Target: DRBM domain-containing protein from Aspergillus (possibly one domain of it): MAAAYSPQASKWQDKLNEYCTQAKIAPPVYNFFTDRRGGRTAWSTSVTIQSPTSLYPLKFNARYFYDGTNNAQEDAAEVALGKLPPLRQA
Starting nanobody, with both chains numbered sequentially as shown: QVQLQESGGGLVQAGGSLRLSCAASGRTFSRYAMGWFRQAPGKEREFVAAIDWFFGSTKYVDSVKGRFTISRDNSKNTVYLEMNSLKPEDTAVYYCGALLGLGGRITRPEDYDYWGQGTQVTVSS

Computed backbone of the complex, before any changes:
């Protein structure tokens, strides 16, 4: 079953991009996976964040497969932001 | 904002063991990468061991691999350095450091936000 459609198509992706910019690290990288059933393609993704503070790349998976890549990216970005540390204060 | 206090240093014979502790006070400990550094007289502060916040993954300088173990207990806001098979060249003041955020490198002392005052470890032959 497809996940609920977000009314702001890139809200979480924009927040994650801004987070990485403010943290002075590389932008997030998304890698996609597909699932095909009955001629339909559903998408999921893993977002990877490279941080010099971590010994290994941080990887956050979308929770579901979605009808489009953008919804998968939104979910992965939301998962990532829920787990990342707060930014330093200026 | 965060205060760090090392303990557990002392005089020990070569081949002996010590366990250093670093107690943190203040803000939430679990989101900090933590490191141990050491400084011998006339030398620069040297990376010894670090533990990241996300996976609890550890890194060691080559000279201590297999002898030292870093660990953390987030419920006690404490990081430990278990030092075994100590050698005279391990003699130094040992410092605990804390690094917040994602932009700093855990092996670079310049990138750490907070430091303890240090604990002396002396290994006699």
């Amino acid at each position: 079953m497809a996940a609920a459609y977000s009314p702001q198509a890139s809200k979480w992706q924009d927040k994650l991009n801004e987070y990485c910019t403010q943290a002075k690290i590389a932008p997030p990288v998304y890698n996609f996976f597909t699932d095909r059933r009955g001629g339909r393609t559903a998408w999921s993704t893993s977002v990877t964040i490279q941080s010099p503070t971590s010994l290994y790349p941080l990887k956050f998976n979308a929770r579901y497969f979605y009808d489009g890549t953008n919804n998968a990216q939104e979910d992965a970005a939301e998962v990532a932001l829920g787990k990342l540390p707060p930014l330093r204060q200026a | 904002q965060v205060q760090l206090q090392e303990s557990g240093g002392g005089l020990v014979q070569a081949g002996g063991s010590l366990r250093l502790s670093c107690a943190a006070s203040g803000r939430t400990f679990s989101r900090y990468a933590m490191g141990w550094f050491r400084q011998a007289p006339g030398k620069e502060r040297e990376f010894v061991a670090a533990i990241d916040w996300f996976f609890g993954s550890t890194k060691y300088v080559d000279s201590v691999k297999g002898r030292f173990t870093i660990s953390r207990d987030n419920s006690k806001n404490t990081v430990y350095l278990e030092m075994n098979s100590l050698k005279p060249e391990d003699t130094a003041v040992y410092y605990c450091g804390a690094l917040l955020g994602l932009g700093g490198r855990i092996t670079r002392p310049e990138d750490y936000d907070y430091w303890g005052q240090g604990t002396q470890v002396t290994v006699s032959s």

The gains, losses and neutral results below, like the structures themselves, are all computational estimates, not measurements.

### Trial 1: D52S, L100K, G103S

Three swaps went in together. In CDR2, D52 lightly touched the target's T53, S54 and L55. In CDR3, the backbone of L100 hydrogen-bonded to the target's R88, and G103 sat lightly against A23, I25, P52 and T53.

The trio ranked lower than the starting design, so the baseline stayed put. The model gave no trustworthy placement for the variant, leaving no new contacts to read. K100 would bring a positive charge near the target's R88, a plausible source of repulsion, but the trial can't separate the three swaps.

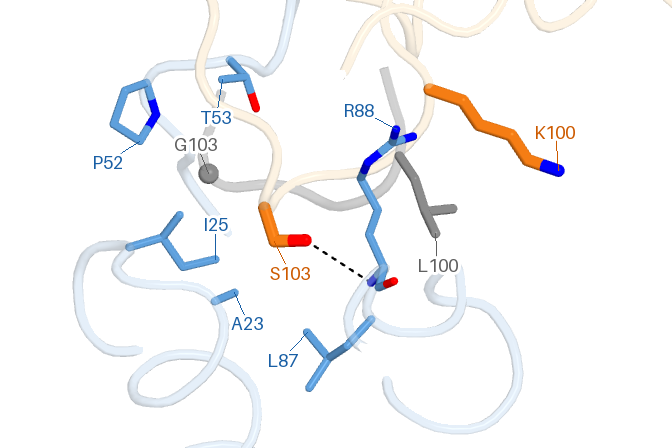
Close-up of L100K and G103S near the target's A23, I25, P52, T53, L87 and R88, with the old side chains in gray, the new ones in orange and the target in blue. These views use one predicted model apiece and draw its polar contacts as dashes; the description keeps to bonds found in a majority of the models.

### Trial 2: G104L

G104, in CDR3, had no side chain to offer, but its backbone hydrogen-bonded with the target's T53, including backbone to backbone. The swap put leucine there.

Predicted affinity was lower, and the baseline was kept. The variant had no reliable bound pose. Leucine is much bulkier than glycine, so it probably crowded a spot where the two chains run close together.

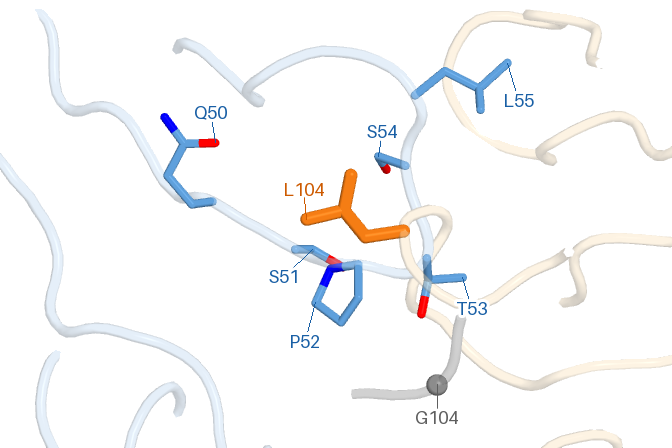
Close-up of G104L, laid onto the earlier design's pose, near the target's S51, P52, T53 and S54.

### Trial 3: F55R

F55, in CDR2, rested against the target's Y56. This swap traded its aromatic ring for a long, positively charged side chain.

The result was a near tie, and the baseline didn't change. R55 had no lasting contact with the target, and G101 lost its backbone hydrogen bond to T53. On the other side of the ledger, R31 hydrogen-bonded to the backbone of the target's K83 and touched P86, while L99 reached T53. Those gains may have offset the losses.

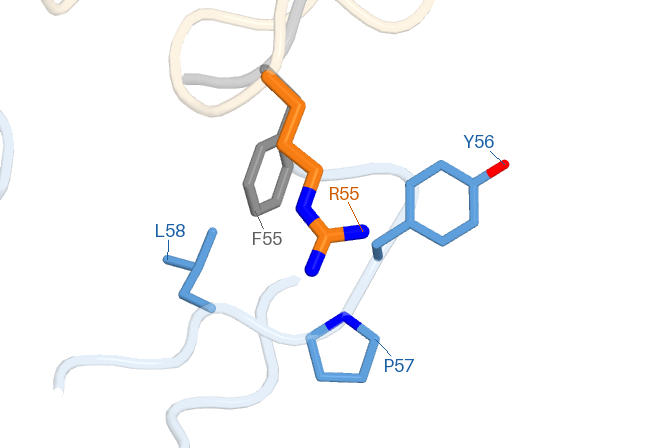
Close-up of F55R near the target's Y56, P57 and L58.

### Trial 4: D111G

D111 sits late in CDR3, where its backbone hydrogen-bonded to the target's R88. The swap removed the side chain and left the backbone.

This one ranked worse and was not carried forward. The model could not place the variant with confidence. Glycine still has a backbone that could make the same bond, so the contacts alone don't explain the drop.

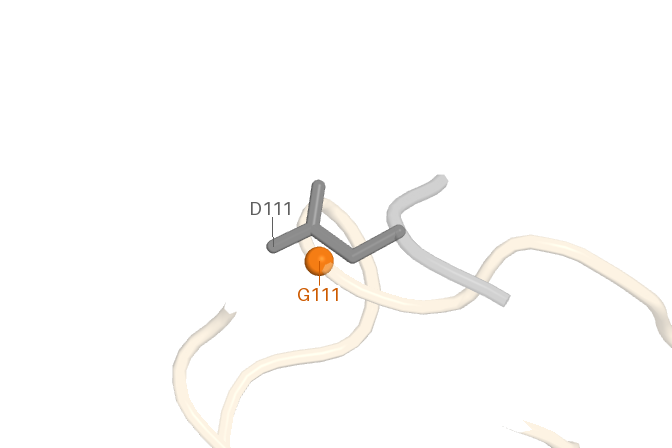
Close-up of D111G, where no target residue is close enough to be drawn.

### Trial 5: D113W

D113, also in CDR3, formed a salt bridge with the target's R88. Tryptophan replaced it.

The swap was expected to hurt, and the baseline stood. No dependable pose came out of the model. Tryptophan is both uncharged and far larger than aspartate, so lost charge and added bulk are both candidates, and this trial doesn't tell them apart.

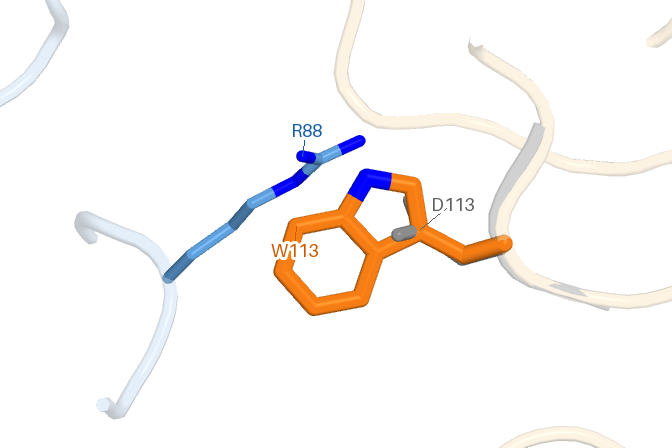
Close-up of D113W, laid onto the earlier design's pose, near the target's R88.

### Trial 6: S57I, L102V, D111E

S57, in CDR2, touched the target's L55 and Y56. L102, in CDR3, was among the best-connected residues: its side chain met Y19, I25, S51, L58 and P85, and its backbone hydrogen-bonded to S51 and T53. D111 contributed its backbone bond to R88. All three changed at once.

The combination ranked worse, leaving the baseline as it was. Its binding pose was too uncertain to interpret. Valine is smaller than leucine and may have filled the space among those target residues less well, but the other two swaps could also be to blame.

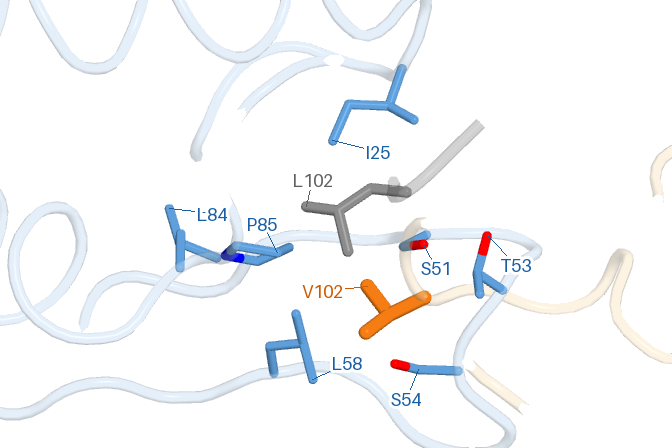
Close-up of L102V, laid onto the earlier design's pose, near the target's I25, S51, T53, L58, L84 and P85.

### Trial 7: K59E, L99I, D111L

K59, at the end of CDR2, leaned on the target's L55. L99, in CDR3, came lightly near T53 and R88, and D111 again supplied its backbone bond to R88. The swaps reversed a charge, reshaped one greasy side chain and made D111 greasy.

Predicted affinity was lower, and nothing was carried forward. The model settled on no clear pose, and with three swaps bundled, the contacts don't show which one mattered.

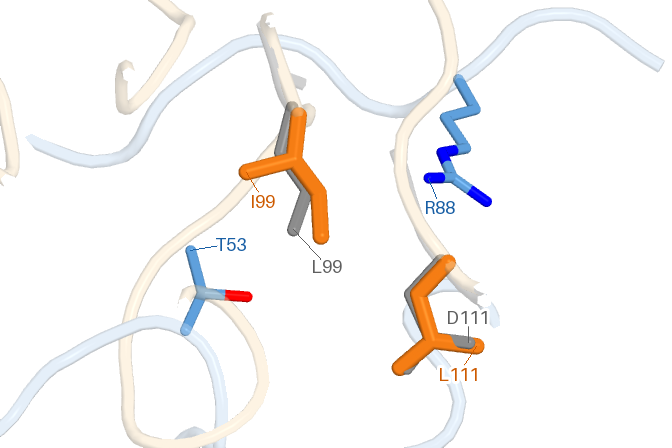
Close-up of L99I and D111L, laid onto the earlier design's pose, near the target's T53 and R88.

### Trial 8: R31H, T58S, G103A

R31, in CDR1, touched the target's P85 and hydrogen-bonded through its side chain to the backbone of L84. T58, in CDR2, brushed L55. G103 sat lightly against A23, I25, P52 and T53.

Together these ranked better, and the trio became the new baseline. H31 kept P85 but lost the bond to L84, and S58 still only brushed L55. A103 touched K24, and its backbone now hydrogen-bonded to T53. Elsewhere, D52 met S54 and F55 met L58, while L102 lost L58 and D111 lost its bond to R88. Alanine's small side chain may have filled a little space at 103, though the gain belongs to the set.

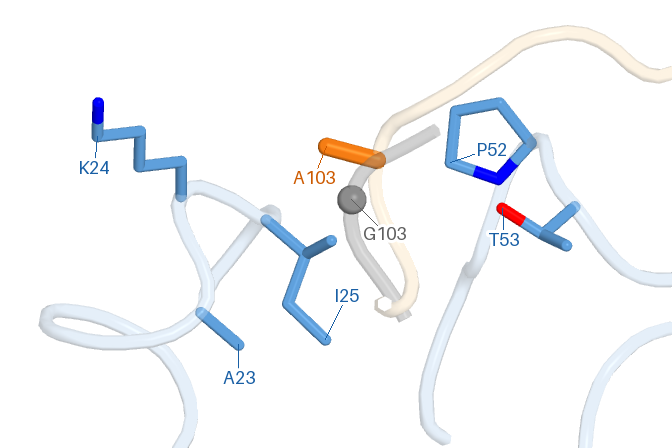
Close-up of G103A near the target's A23, K24, I25, P52 and T53.

### Trial 9: A33S, D113N

A33, in CDR1, came only lightly near the target's T53. D113 held the salt bridge with R88. The swaps made the first residue polar and took the charge off the second.

This pair ranked higher and became the baseline. S33 touched T53 as lightly as before, and N113 had no steady partner, so the salt bridge was gone. D52 now hydrogen-bonded to S54 instead of the backbone of L55, W53 touched L84, R105 touched P52, and I106 let go of L55. Asparagine is close to aspartate in size, so losing the charge here was apparently affordable. The contacts don't show which swap helped.

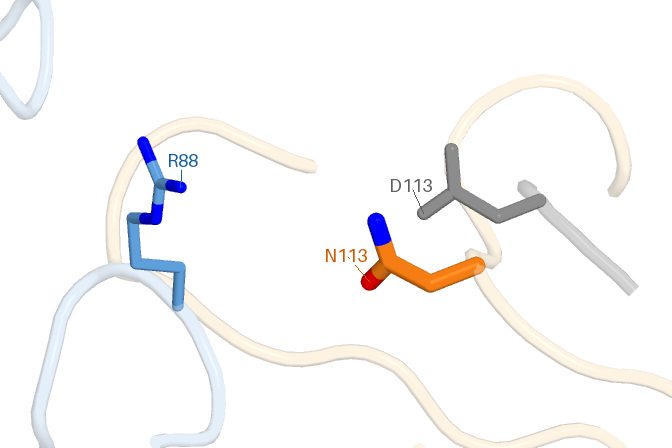
Close-up of D113N near the target's R88.

### Trial 10: L100R

In this baseline the side chain of L100, in CDR3, lay against the target's R88. Arginine took its place.

The swap ranked far worse and was dropped. No credible pose emerged. The likeliest reason is charge: it set one arginine beside another, and like charges repel.

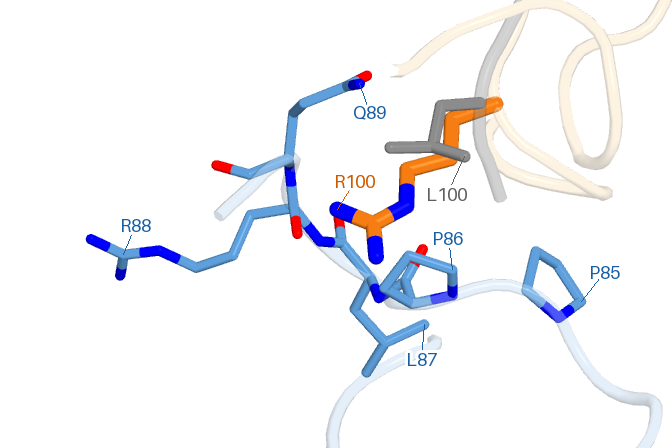
Close-up of L100R, laid onto the earlier design's pose, near the target's P85, P86, L87, R88 and Q89.

### Trial 11: L102F, A103S

L102 met the target's Y19, I25, S51 and P85, with backbone hydrogen bonds to S51 and T53. Next to it, A103 lay lightly against A23, K24, I25, P52 and T53. The swaps enlarged the first and gave the second a hydroxyl.

Predicted affinity was far lower, and the baseline held. The variant's placement was unreliable. Phenylalanine may be too large for the space leucine occupied, but the pair can't be split here.

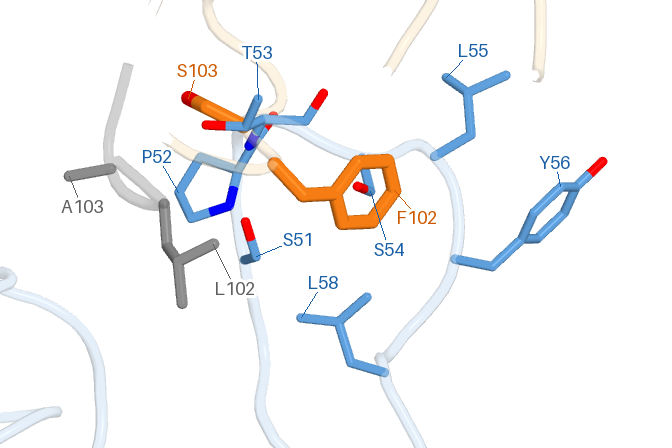
Close-up of L102F and A103S, laid onto the earlier design's pose, near the target's S51, P52, T53, L55 and L58.

### Trial 12: F54Y, L100A

F54, in CDR2, lay against the target's L58 and F60, and L100 against R88. One swap added a hydroxyl to an aromatic ring; the other cut a side chain short.

The double swap ranked about level, so the baseline stayed. Y54 kept both L58 and F60, as expected with its ring intact, while A100 lost R88. Several small contacts shifted: L99 reached T53 and A103 touched K24, but G101 lost its backbone bond to T53. Any separate effects of the two swaps could be masking each other.

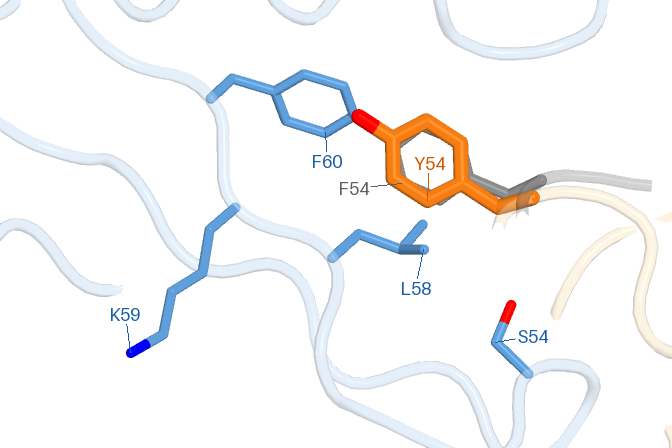
Close-up of F54Y near the target's S54, L58, K59 and F60.

### Trial 13: S57D, G101V

S57 made light contact with the target's Y56. G101, in CDR3, hydrogen-bonded through its backbone to T53. The swaps added a negative charge at one and a branched side chain at the other.

The pair was expected to hurt badly, and it was not kept. There was no confident model of how it would bind. Valine's bulk may have disturbed the backbone at 101, but the charge at 57 can't be ruled out.

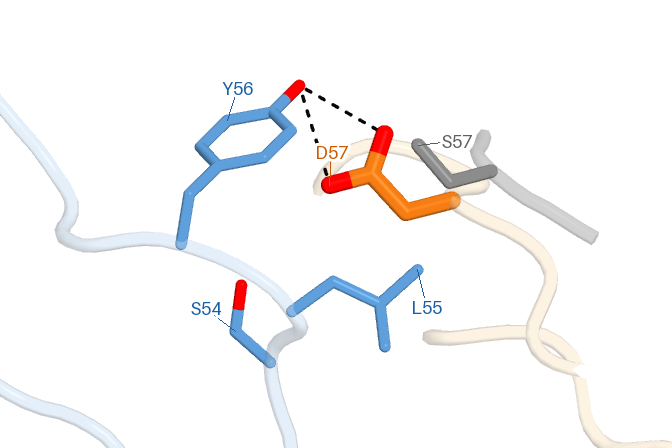
Close-up of S57D near the target's S54, L55 and Y56.

### Trial 14: R27Y, L100F, A103D

R27, in CDR1, had no steady target contact. L100 touched the target's R88, and A103 nestled lightly among A23, K24, I25, P52 and T53. Two positions became aromatic and one became acidic.

This set ranked far worse, and the baseline was unchanged. The predicted pose was not usable. Aspartate is larger than alanine and charged, a poor match for a snug spot, but that is only one of three possible causes.

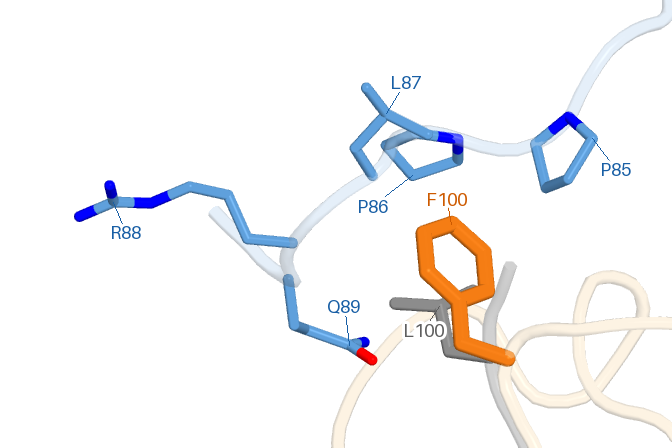
Close-up of L100F, laid onto the earlier design's pose, near the target's P85, P86, L87, R88 and Q89.

### Trial 15: F54I

F54 again, this time alone: its ring lay against the target's L58 and F60, and isoleucine replaced it.

Predicted affinity fell sharply, and the swap was discarded. The model lost its confident pose. Isoleucine is greasy too, so the likely deficit is the flat aromatic ring, which Y54 had retained in trial 12.

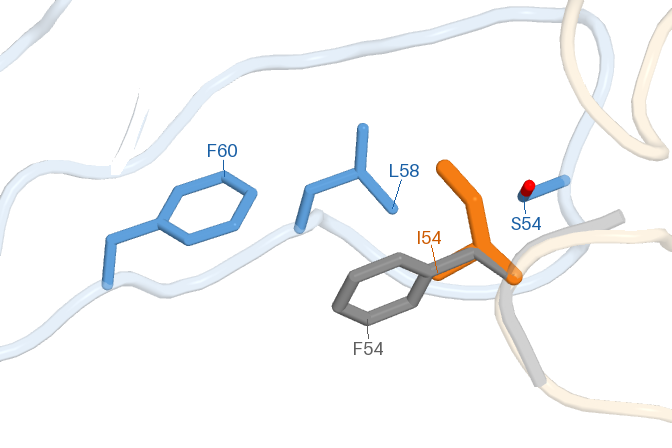
Close-up of F54I, laid onto the earlier design's pose, near the target's S54, L58 and F60.

### Trial 16: L100Y

L100 touched only the target's R88. Tyrosine brought a larger, aromatic side chain with a hydroxyl.

It ranked better and became the baseline. Y100 touched P85, P86 and R88, and its side chain hydrogen-bonded to the backbone of P86. L102 also gained L84, while W53 lost L84 and R105 lost P52. An aromatic ring suits prolines and arginine, and the polar hydroxyl allows the extra bond, which probably explains the gain.

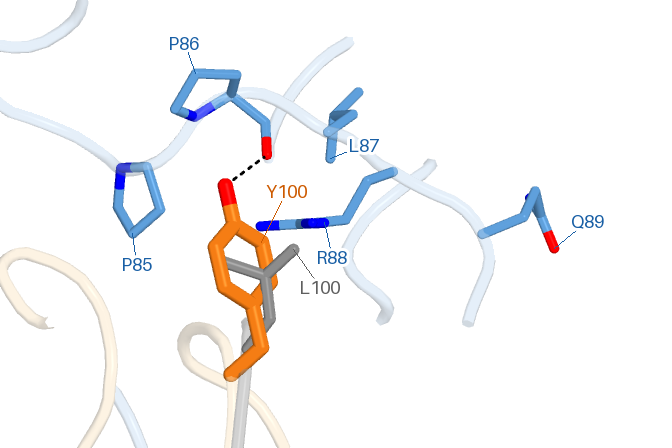
Close-up of L100Y near the target's P85, P86, L87, R88 and Q89.

### Trial 17: S58T, Y100L, R105N

S58 had no steady contact, Y100 held P85, P86 and R88, and R105 lightly touched the target's P52. The swaps put threonine back at 58 and leucine back at 100, and shortened 105 while removing its charge.

The set ranked far worse, and the baseline remained. L100 kept only R88, T58 and N105 had no steady contact, and L102 lost L84, though W53 regained it. Losing tyrosine's ring and hydrogen bond is a likely contributor, but not an isolated one.

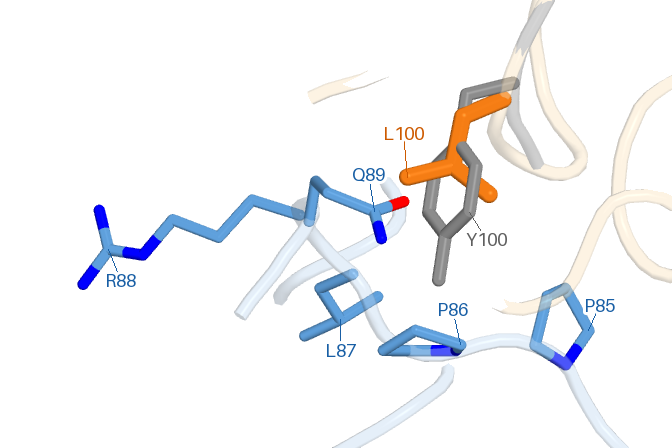
Close-up of Y100L near the target's P85, P86, L87, R88 and Q89.

### Trial 18: A103S

A103's backbone hydrogen-bonded to the target's T53. Serine, only slightly larger, was tried there alone.

Predicted affinity was far lower, and the swap was rejected. Again the model found no pose worth trusting. The added hydroxyl may not suit this close-fitting spot, but the contacts don't explain so large a drop from so small a change.

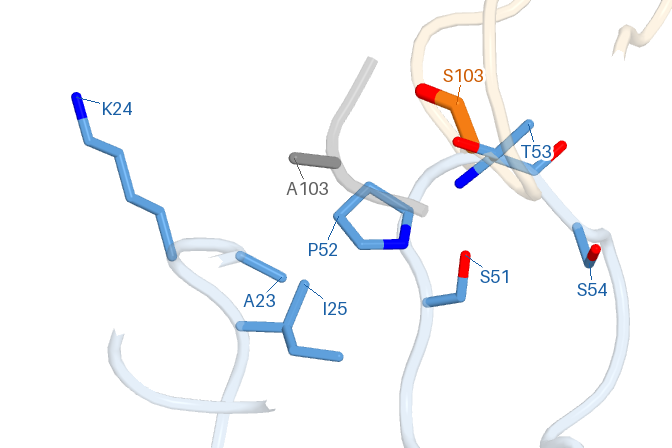
Close-up of A103S, laid onto the earlier design's pose, near the target's A23, K24, I25, P52 and T53.

### The best design and what this target wants

The best design was the one from trial 16, predicted to be far better than the start. It carries R31H, A33S, T58S, L100Y, G103A and D113N.

Final nanobody: QVQLQESGGGLVQAGGSLRLSCAASGRTFSHYSMGWFRQAPGKEREFVAAIDWFFGSSKYVDSVKGRFTISRDNSKNTVYLEMNSLKPEDTAVYYCGALYGLAGRITRPEDYNYWGQGTQVTVSS

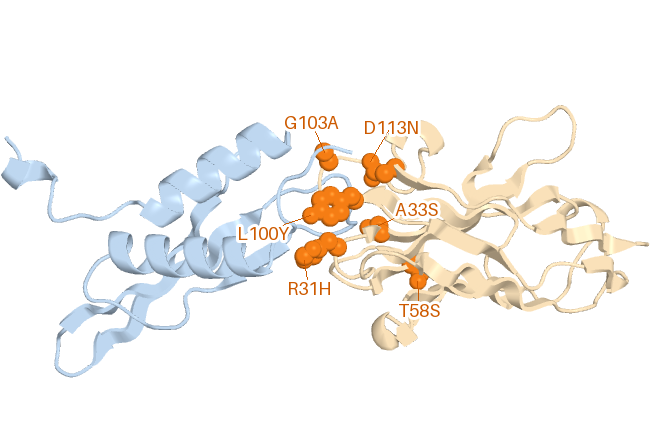
The whole final complex, with the target in pale blue, the nanobody in pale orange and the side chains that differ from the start as orange spheres.

The predictions favor a greasy, aromatic CDR2 and a closely fitted CDR3. At 54, keep an aromatic ring against the target's L58 and F60: isoleucine alone ranked far worse, while tyrosine, tested alongside L100A, held level. Position 55 looks more forgiving, since arginine roughly tied.

At 100, tyrosine is the favored choice, reaching the target's P85, P86 and R88. Avoid positive charge there: arginine alone ranked far worse, and lysine was in a losing set. Phenylalanine was only tried in company, so it remains open.

At 102, keep leucine, which sits among the target's Y19, I25, S51, L84 and P85. Valine and phenylalanine both appeared in losing sets, though neither was tested alone.

Around the target's T53, keep the side chains small. Glycine at 104 beat leucine directly, and glycine at 101 is the cautious choice. Alanine at 103 came in with a winning set, and serine there ranked far worse on its own.

Near the target's R88, the salt bridge from D113 seems dispensable, since asparagine was part of a gain, but tryptophan ranked worse. Leave D111 alone: glycine ranked worse by itself, for reasons the contacts don't reveal. R27 still places a positive charge close to R88, and its only swap was bundled with two others, so that question is unanswered.